# Ribonuclease VapC and a nanobody, one substitution at a time

The target is ribonuclease VapC, from an unclassified member of Candidatus Bathyarchaeota.

Target sequence: MNQQTMILDSNVLIKLIVNEPNSEKARRRIREVIEENFSLYTIDIALAESLNALWKHVKLHRDLQKREAESAAKDLKELYDSLNVITTRELLDEAVETALTWDITVYDSLYVAAAKKLRATLYTADQKLYNVSKKIVSSELLT

Starting nanobody, numbered sequentially along the chain: DVQLQASGGGSVQAGGSLRLSCVASQNGAFNHRAGWYRQVPGSQRERVALIALLIGLYAGSVEGRFTISRDNAKNSIYLQMNNLKPEDSAVYYCRAQRDVAYWGQGTQVTVSS

Predicted starting complex, target first:
């Protein structure tokens, strides 16, 4: 049986845990894909990127208290643990080639490389990443 | 090789509450998709509640009355059932799925008018 696969980037992960613009849309879309029995993946660096986004909410945006960020970090760990994870090491060759060919960061190219490897749709909230990735892999933008 | 033990069933009057528990023999058994199903004799098992990616999904007939939760430290999932109705009477089975599905033995819930 063919099973659809979706790659979640760190911006989508953080929207599932904290309220940001389009968080409700992200939760609704993820609910739909869970019901459709999608295989859900992310890459290993997404956890660190999402934790750094929590730090920005506390220190830069000042819209989250320290205790709230600590609670959210526990939720991010649980979310990450419930996803299938592909490592940077597994994606290395494709990610480097993609980054150099398309003039995007290696961080961004890892998500594209994962989507290529798994023949998956990349789900992202990052317009700049989407504009490049849609030329390479099946891509969905959270708007 | 993963064993699930369901408990917490019993008899209750309509309008009452019960809390079901399911304990797994291995750490991480409930990390991916975990849920509760129910079955009345002569019918197929039906999904009651599922938790995945921190999102609870519920059958329409139980929405707002039942809550699924997970405690990874105890290798357990739970089903809090409030405002129970006679049509909720069934054997309730817990399920854990990663590559393959594992099922608990079931616990009987009986709701009287």
């Amino acid at each position: 049986m063919n099973q659809q696969t979706m790659i979640l980037d760190s911006n989508v992960l953080i929207k599932l845990i904290v309220n940001e613009p389009n968080s409700e849309k992200a939760r609704r879309r993820i609910r739909e894909v869970i019901e459709e029995n999608f295989s859900l993946y992310t890459i290993d660096i997404a956890l660190a990127e999402s934790l750094n986004a929590l730090w920005k909410h506390v220190k830069l945006h000042r819209d989250l208290q320290k205790r709230e960020a600590e609670s959210a970090a526990k939720d991010l760990k649980e979310l990450y643990d419930s996803l299938n994870v592909i490592t940077t090491r597994e994606l290395l060759d494709e990610a480097v080639e993609t980054a150099l060919t398309w003039d995007i960061t290696v961080y961004d190219s890892l998500y594209v490389a994962a989507a290529k490897k798994l023949r998956a749709t990349l789900y992202t909230a990052d317009q700049k990443l989407y504009n490049v990735s849609k030329k390479i892999v099946s891509s969905e933008l959270l708007t | 090789d993963v064993q699930l033990q369901a408990s917490g069933g019993g008899s209750v009057q309509a309008g009452g509450s019960l809390r079901l528990s399911c304990v797994a023999s291995q750490n991480g058994a409930f990390n991916h998709r975990a849920g509760w199903y129910r079955q009345v004799p002569g019918s197929q098992r039906e999904r009651v509640a599922l938790i995945a990616l921190l999102i609870g999904l519920y059958a329409g007939s139980v929405e707002g009355r039942f809550t699924i939760s997970r405690d990874n430290a105890k290798n357990s999932i739970y089903l809090q059932m409030n405002n129970l109705k006679p049509e909720d009477s069934a054997v309730y089975y817990c399920r854990a799925q990663r590559d393959v599905a594992y099922w608990g033995q079931g616990t009987q819930v009986t709701v009287s008018s």

Everything below, structures and outcomes alike, is computed by a structure prediction model; no experiment has tested any of it.

## G56A

What happens when Gly56, in the nanobody's CDR2, becomes alanine? The glycine has no steady contact with the target, although its neighbors Ile55 and Leu57 both pack against the target's Arg31 and Ile34.

The candidate ranks better than the starting design and becomes the running best. Ala56 makes no steady contact either. The modelled gains lie in CDR1: His32 now packs on the target's Asn84, and Arg33 packs on Ile34 and hydrogen-bonds to its backbone. Alanine is less flexible than glycine, so a steadier loop is a possible reason, but the contacts do not prove it.

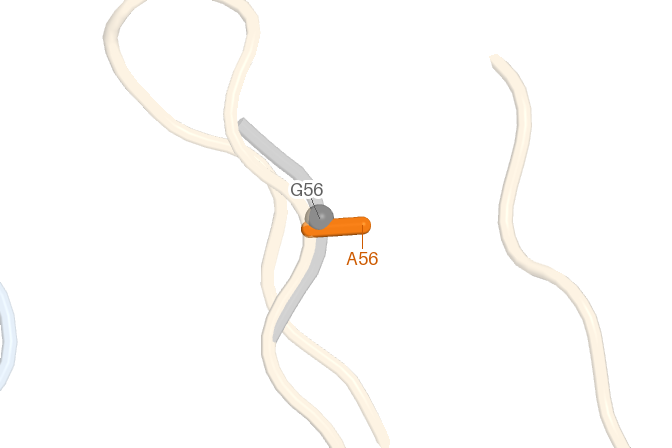
Close-up of G56A, with the old side chain in gray and the new one in orange; target residues would be blue, but none is close enough to be drawn. Each close-up shows one of several predicted models, with close polar atoms joined by dashes; the description keeps to bonds found in a majority of the models.

## A52Y/L57I

Can two more CDR2 positions take different side chains? Ala52 is small and packs only on the target's Ile34. Leu57 packs on Arg31, Ile34 and Glu35.

This pair is a better predicted binder, and it is carried forward as the running best. Tyr52 keeps Ile34, adds Leu40 and Ser82, and its side chain hydrogen-bonds to the backbone of Ser82. Ile57 touches the same three residues as the leucine did. CDR1 shifts too: the Asn31 backbone and the His32 side chain each gain a hydrogen bond to Ser82, while His32 gives up its packing on Leu83 and Asn84. The larger, aromatic Tyr52 probably matters, since it adds contacts where Ile57 adds none, but the two substitutions are not tested apart.

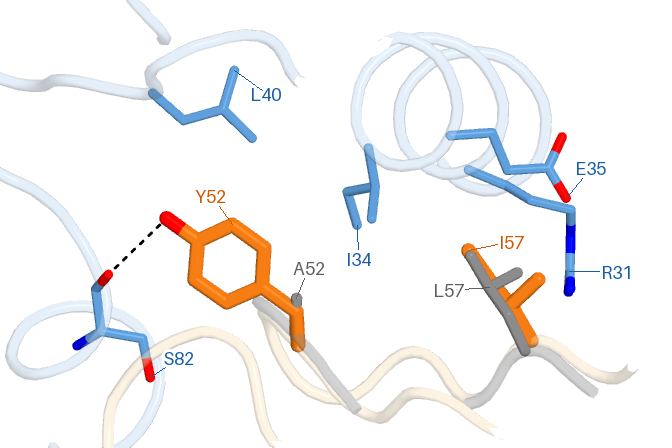
Close-up of A52Y and L57I with the target's Arg31, Ile34, Glu35, Leu40 and Ser82.

## I57F

Does position 57 prefer an aromatic ring to a branched aliphatic chain? Ile57 sits against the target's Arg31, Ile34 and Glu35.

The prediction sees practically no difference, and the running best stays as it was. Phe57 rests on the same three residues, while neighboring Ile55 loses its packing on Ile34. Both side chains are large and hydrophobic, which may be why the site accepts either.

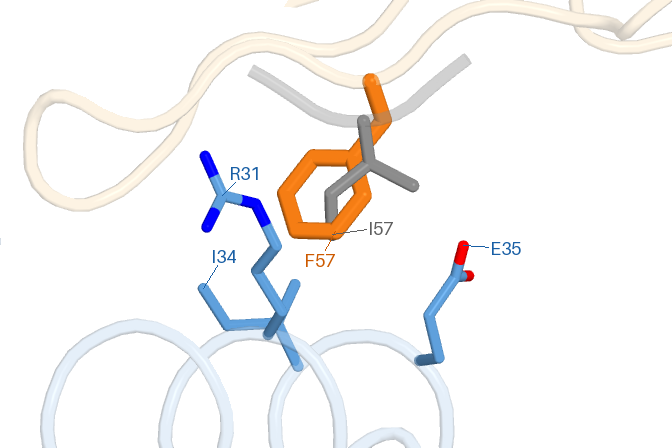
Close-up of I57F with the target's Arg31, Ile34 and Glu35.

## H32Y/I55L

What if CDR1 and CDR2 each receive a close relative of the residue already there? The His32 side chain hydrogen-bonds to the backbone of the target's Ser82. Ile55 packs on Arg27, Ile30, Arg31 and Ile34.

The candidate ranks about level with the running best, which is kept. Tyr32 packs on Ser82 instead of hydrogen-bonding to it, and Leu55 keeps all its neighbors except Ile34. Elsewhere, Arg98 gains a hydrogen bond to Asn84, and the Ala56 backbone loses one to Arg31. These gains and losses may roughly cancel.

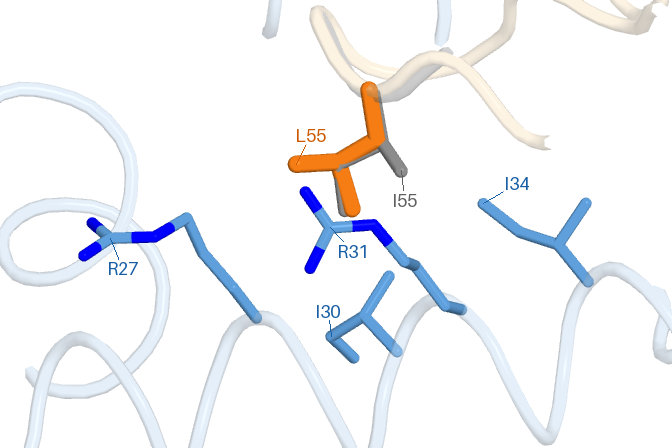
Close-up of I55L with the target's Arg27, Ile30, Arg31 and Ile34.

## Y52R

Could a long, positively charged side chain do the work of Tyr52? The tyrosine packs on the target's Ile34, Leu40 and Ser82, and also hydrogen-bonds to the backbone of Ser82.

This single substitution is predicted to diminish binding severely, so the running best is unchanged. Arg52 still packs on Ile34 and Leu40 and still reaches the Ser82 backbone, but its packing on Ser82 is gone, as is the hydrogen bond from the Asn31 backbone to that residue. Arg33 trades its bond to the Phe38 backbone for one to Asn37. A likely reason is that a charged group is poorly suited to a spot beside Ile34 and Leu40.

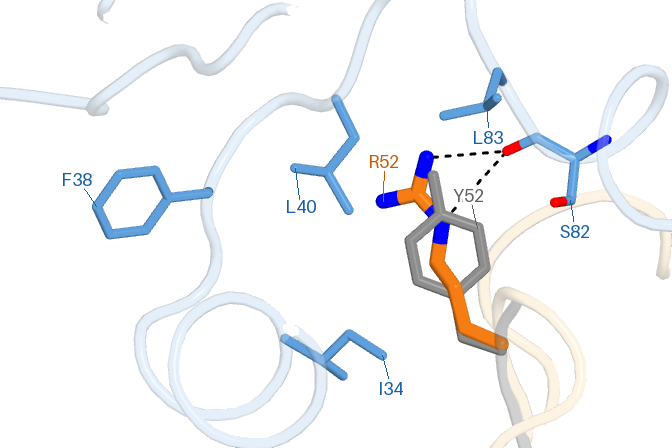
Close-up of Y52R with the target's Ile34, Phe38, Leu40, Ser82 and Leu83.

## Y52H/I55F

Would a smaller ring at 52 work alongside a larger one at 55? Tyr52 covers Ile34, Leu40 and Ser82 on the target, while Ile55 lies against Arg27, Ile30, Arg31 and Ile34.

A large predicted loss follows, and the running best remains. His52 keeps its hydrogen bond to the Ser82 backbone but packs only on Ile34. Phe55 touches everything the isoleucine did. His32 gains packing on Leu83 and Asn84, whereas Leu54 loses Asp75. The smaller, more polar histidine may fill its place less well, though the share owed to Phe55 is unknown.

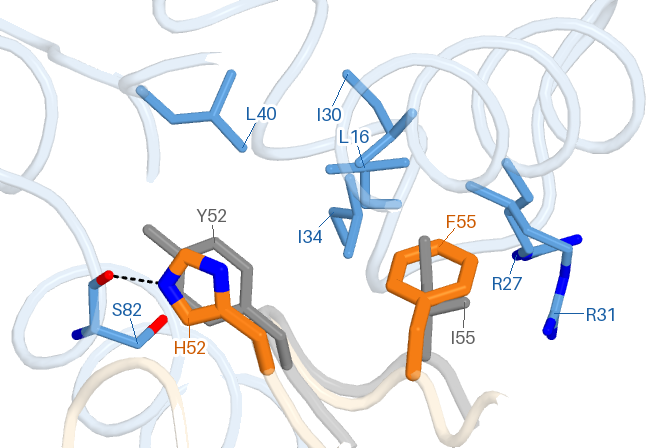
Close-up of Y52H and I55F with the target's Leu16, Arg27, Ile30, Arg31, Ile34, Leu40 and Ser82.

## N31Y/L53E

What becomes of the interface with a bulky ring at 31 and an acid at 53? The Asn31 backbone hydrogen-bonds to the target's Ser82. Leu53 is surrounded by Ile34, Leu40, Leu79, Ser82 and Leu83.

The candidate ranks far worse, leaving the running best in place. The model gives no trustworthy placement of the new side chains, so there are no new contacts to interpret. A negative charge in Leu53's mostly hydrophobic surroundings is a plausible cause, but the part played by Tyr31 cannot be separated out.

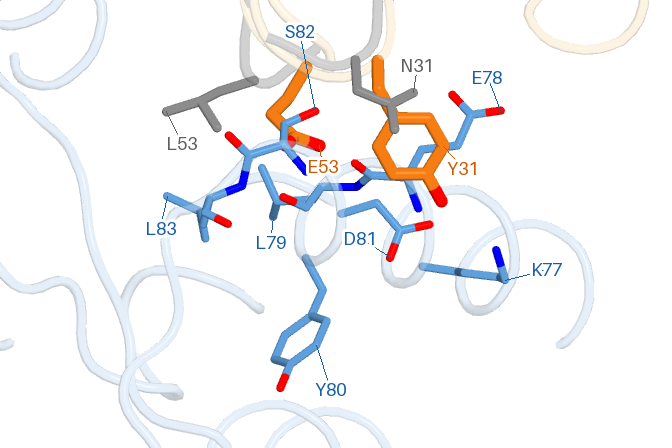
Close-up of N31Y and L53E, laid onto the earlier design's pose, with the target's Lys77, Glu78, Leu79, Tyr80, Asp81, Ser82 and Leu83.

## N31D/Y52L/L53I

Do gentler changes at 53 fare differently when 31 and 52 also change? Asn31 offers its backbone to the target's Ser82, Tyr52 packs on Ile34, Leu40 and Ser82 and bonds to the Ser82 backbone, and Leu53 fills the space between Ile34, Leu40, Leu79, Ser82 and Leu83.

Binding is predicted to fall sharply, and the running best stands. Again the modelled position is too uncertain to read contacts from. Leucine has no polar group with which to replace Tyr52's hydrogen bond, which may contribute; the three effects remain tangled.

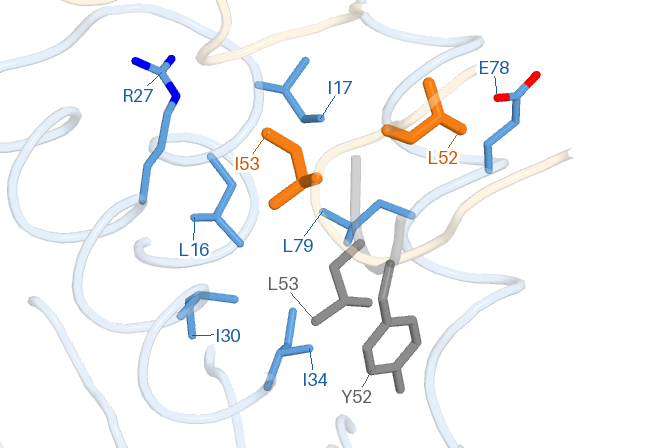
Close-up of Y52L and L53I with the target's Leu16, Ile17, Arg27, Ile30, Ile34, Glu78 and Leu79.

## R33Y/L54P

Can Arg33 give way to an aromatic residue while Leu54 becomes proline? The Arg33 side chain hydrogen-bonds to the backbones of the target's Ile34 and Phe38 and packs on Asn37. Leu54 packs on Asp75, Glu78 and Leu79.

It is a far poorer predicted binder, so nothing is carried forward. Tyr33 makes reasonable contacts, packing on Ile34, Asn37 and Phe38 and bonding to the Phe38 backbone. Pro54, by contrast, has only a faint contact with Leu79. The compact proline's lost packing is the more visible deficit, though the missing bond to Ile34 may count too.

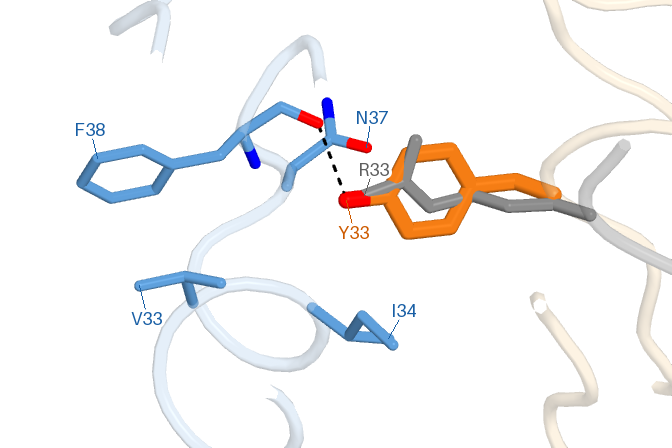
Close-up of R33Y with the target's Val33, Ile34, Asn37 and Phe38.

## R33S/I55R/I57L

What if Arg33 shrinks to serine, position 55 gains a positive charge, and 57 returns to leucine? Arg33 holds the backbones of the target's Ile34 and Phe38 and packs on Asn37; Ile55 lies on Arg27, Ile30, Arg31 and Ile34; Ile57 covers Arg31, Ile34 and Glu35.

The predicted loss is large, and the running best holds its place. None of the three new residues is placed reliably. Arg55 would bring positive charge toward the target's own Arg27 and Arg31, so repulsion is one plausible contributor among three changes.

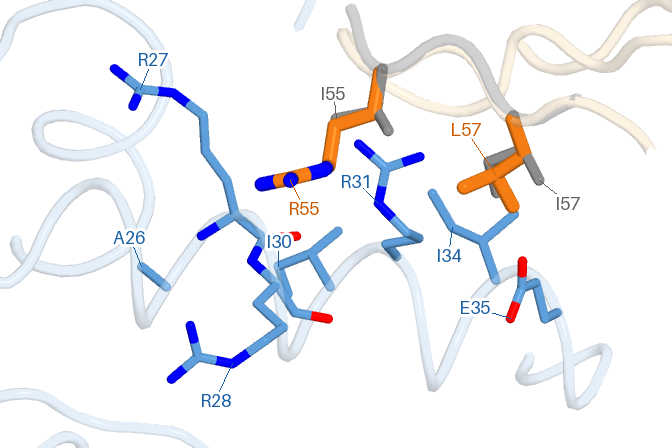
Close-up of I55R and I57L, laid onto the earlier design's pose, with the target's Ala26, Arg27, Arg28, Ile30, Arg31, Ile34 and Glu35.

## Y52M/L53I/L54V

Is hydrophobic character alone enough across 52, 53 and 54? Tyr52 combines packing on the target's Ile34, Leu40 and Ser82 with a hydrogen bond to the Ser82 backbone. Leu53 packs on Ile34, Leu40, Leu79, Ser82 and Leu83, and Leu54 on Asp75, Glu78 and Leu79.

The candidate ranks far below the running best, which is retained. With no dependable pose, the contacts cannot explain the result. Methionine does lack tyrosine's hydroxyl and ring, a possible factor, but any of the three substitutions could be responsible.

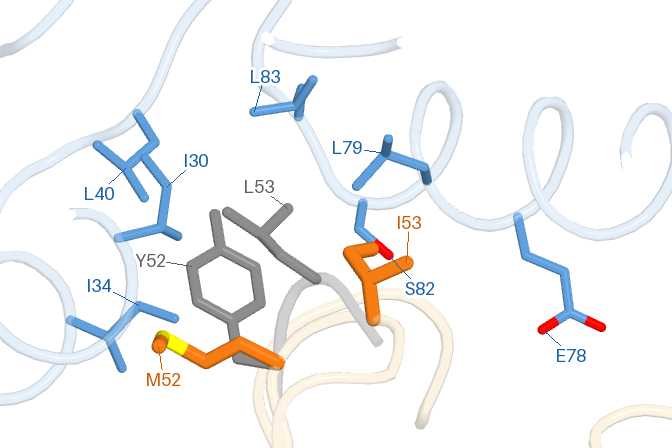
Close-up of Y52M and L53I, laid onto the earlier design's pose, with the target's Ile30, Ile34, Leu40, Glu78, Leu79, Ser82 and Leu83.

## I57T

How much does position 57 depend on being hydrophobic? Ile57 packs on the target's Arg31, Ile34 and Glu35, and here it alone changes, to threonine.

The result is a plain predicted loss, and the running best is kept. Thr57 still meets Arg31 and Glu35 but no longer packs on Ile34, and the Ala56 backbone loses its hydrogen bond to Arg31. Threonine is smaller and more polar than isoleucine, which probably makes it a weaker partner for Ile34.

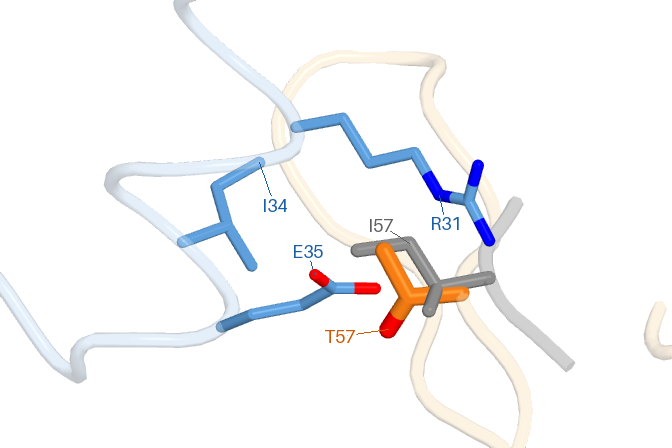
Close-up of I57T with the target's Arg31, Ile34 and Glu35.

## A29V/H32F/I57F

What does a more hydrophobic CDR1 do when phenylalanine also returns at 57? Ala29 has no steady target contact, the His32 side chain hydrogen-bonds to the backbone of Ser82, and Ile57 packs on Arg31, Ile34 and Glu35.

This combination is predicted to boost binding, and it becomes the running best. Phe32 gives up the hydrogen bond but packs on Ser82, Leu83 and Asn84. Phe57 keeps the isoleucine's three contacts, Val29 still touches nothing steadily, and Arg98 gains a hydrogen bond to Asn84 while Ile55 loses Ile34. Since I57F alone makes no real difference, the broader packing of Phe32 is a likely contributor, though A29V is never isolated.

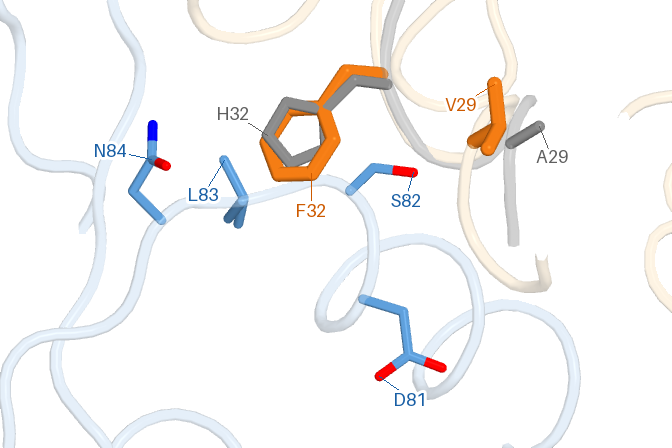
Close-up of A29V and H32F with the target's Asp81, Ser82, Leu83 and Asn84.

## Y52E/L53A

Can the middle of CDR2 tolerate an acid next to a much smaller side chain? Tyr52 packs on the target's Ile34, Leu40 and Ser82 and bonds to the Ser82 backbone, while Leu53 reaches Ile34, Leu40, Leu79, Ser82 and Leu83.

The candidate ranks worse, and the running best continues unchanged. Glu52 keeps only Ile34, and Ala53 makes just weak, passing contacts. Leu54 gains Leu79 and Ile55 gains Arg27, but the Asn31 backbone loses Ser82, and Arg33 exchanges its Phe38 bond and Asn37 packing for a hydrogen bond to Asn37. Lost side-chain bulk at 53 is a reasonable explanation, shared to an unknown degree with the new charge at 52.

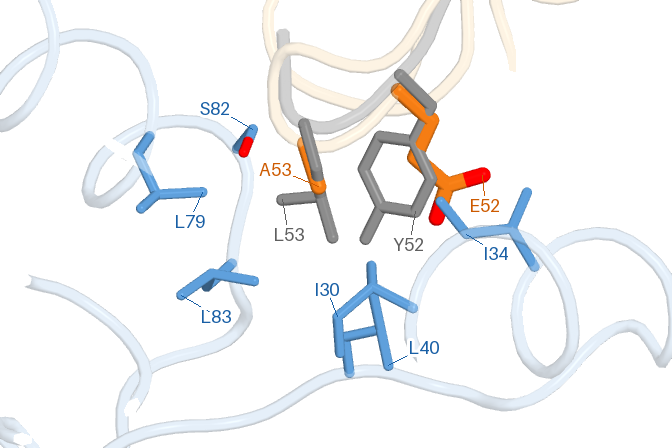
Close-up of Y52E and L53A with the target's Ile30, Ile34, Leu40, Leu79, Ser82 and Leu83.

## N31T/R33K/L54M

Are three conservative swaps really conservative here? Asn31 packs on the target's Asp81 and its backbone bonds to Ser82. Arg33 bonds to the backbones of Ile34 and Phe38 and packs on Asn37. Leu54 packs on Asp75 and Glu78.

Predicted binding drops a long way, so the running best stays. Met54 keeps its contacts and adds Leu79, but Thr31 grazes Asp81 and Ser82, and Lys33 has no steady contact at all. Arg47 also loses its salt bridge with Glu35, and Tyr52 its packing on Leu40 and its bond to Ser82. Lysine has the same charge as arginine but fewer hydrogen-bonding groups, which may be why it does not replace it.

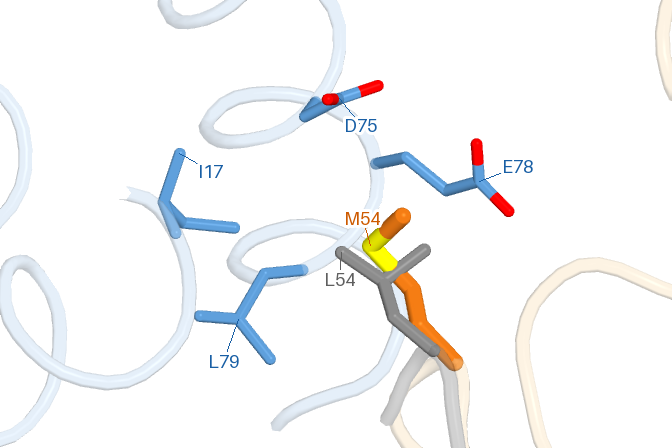
Close-up of L54M with the target's Ile17, Asp75, Glu78 and Leu79.

## Y52T/L54E/R98S

What follows from making three contact positions smaller or more polar? Tyr52 packs on the target's Ile34, Leu40 and Ser82 and bonds to the Ser82 backbone, Leu54 packs on Asp75 and Glu78, and Arg98, in CDR3, hydrogen-bonds to Asn84.

The trio is a poorer predicted binder and does not displace the running best. The nanobody also settles in a different pose. Thr52 packs on Leu79 and Ser82 and bonds to Ser82 through its backbone, Ser98 bonds to Arg31, and Glu54 has no steady contact. Negative Glu54 would be expected to avoid the acidic Asp75 and Glu78, but the shifted pose blurs any assignment of cause.

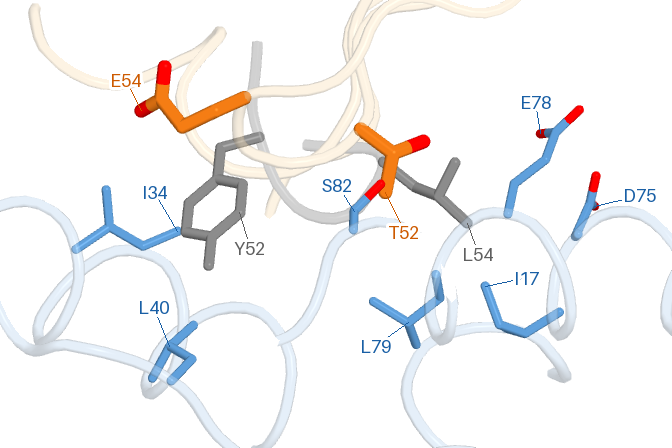
Close-up of Y52T and L54E with the target's Ile17, Ile34, Leu40, Asp75, Glu78, Leu79 and Ser82.

## I55E/F57K

Could opposite charges at 55 and 57 suit a surface that holds both arginine and glutamate? Ile55 packs on the target's Ile30 and Arg31, and Phe57 on Arg31, Ile34 and Glu35.

The model predicts a severe loss, and the running best is again retained. No reliable placement emerges for either residue. Glu55 might have been expected to attract Arg31, yet any such benefit does not carry the candidate; giving up hydrophobic packing near Ile30 and Ile34 is a likely reason.

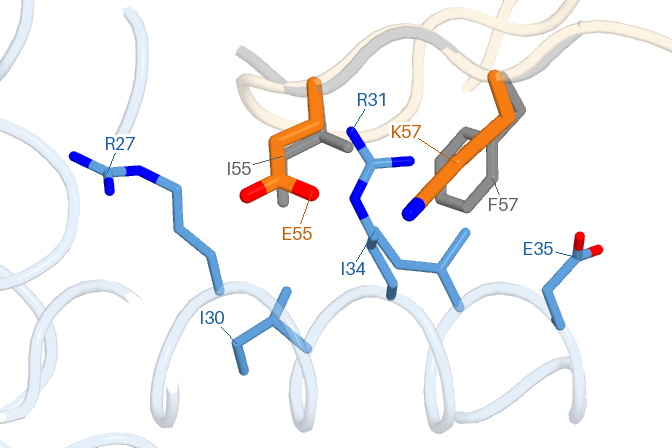
Close-up of I55E and F57K, laid onto the earlier design's pose, with the target's Arg27, Ile30, Arg31, Ile34 and Glu35.

## The best design overall

Which design finishes on top? It is the A29V/H32F/I57F candidate, which also carries A52Y and G56A, and it ranks far better than the starting nanobody.

Final nanobody sequence: DVQLQASGGGSVQAGGSLRLSCVASQNGVFNFRAGWYRQVPGSQRERVALIYLLIAFYAGSVEGRFTISRDNAKNSIYLQMNNLKPEDSAVYYCRAQRDVAYWGQGTQVTVSS

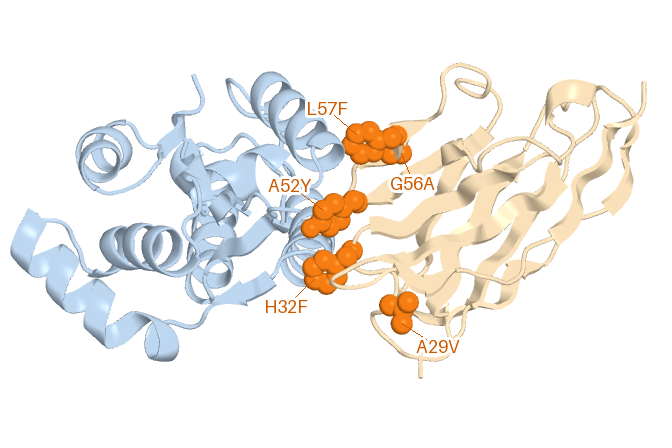
The whole final complex, with the target in pale blue, the binder in pale orange, and the side chains that differ from the start as orange spheres.

## What does this target want from a binder?

The predictions favor a hydrophobic CDR2 set against the target's Ile30, Ile34, Leu40, Leu79 and Leu83, framed by polar contacts. At 57, a large hydrophobic residue serves: isoleucine and phenylalanine rank alike, and threonine alone costs binding. At 52, tyrosine is favored for combining packing with a hydrogen bond to Ser82; arginine alone is heavily penalized, and every other replacement also loses, though always in company.

Leucine at 53 and 54 looks worth keeping. Each replacement tried there ranks lower, but never as a lone change. Position 55 seems to accept isoleucine or leucine, while candidates with a charge there do badly. Alanine is preferred to glycine at 56.

In CDR1, an aromatic residue suits 32, with phenylalanine in the best design. Arg33 appears valuable for its bonds to the Ile34 and Phe38 backbones, and even lysine belongs to a losing combination. Asn31 is likewise best left alone, on similarly mixed evidence. Arg47 and Arg70, never changed, form salt bridges with the target's Glu35 and Glu78, and Arg98 bonds to Asn84.

What to avoid, then, is charge or lost bulk in the hydrophobic center of CDR2, and acids facing Asp75 and Glu78.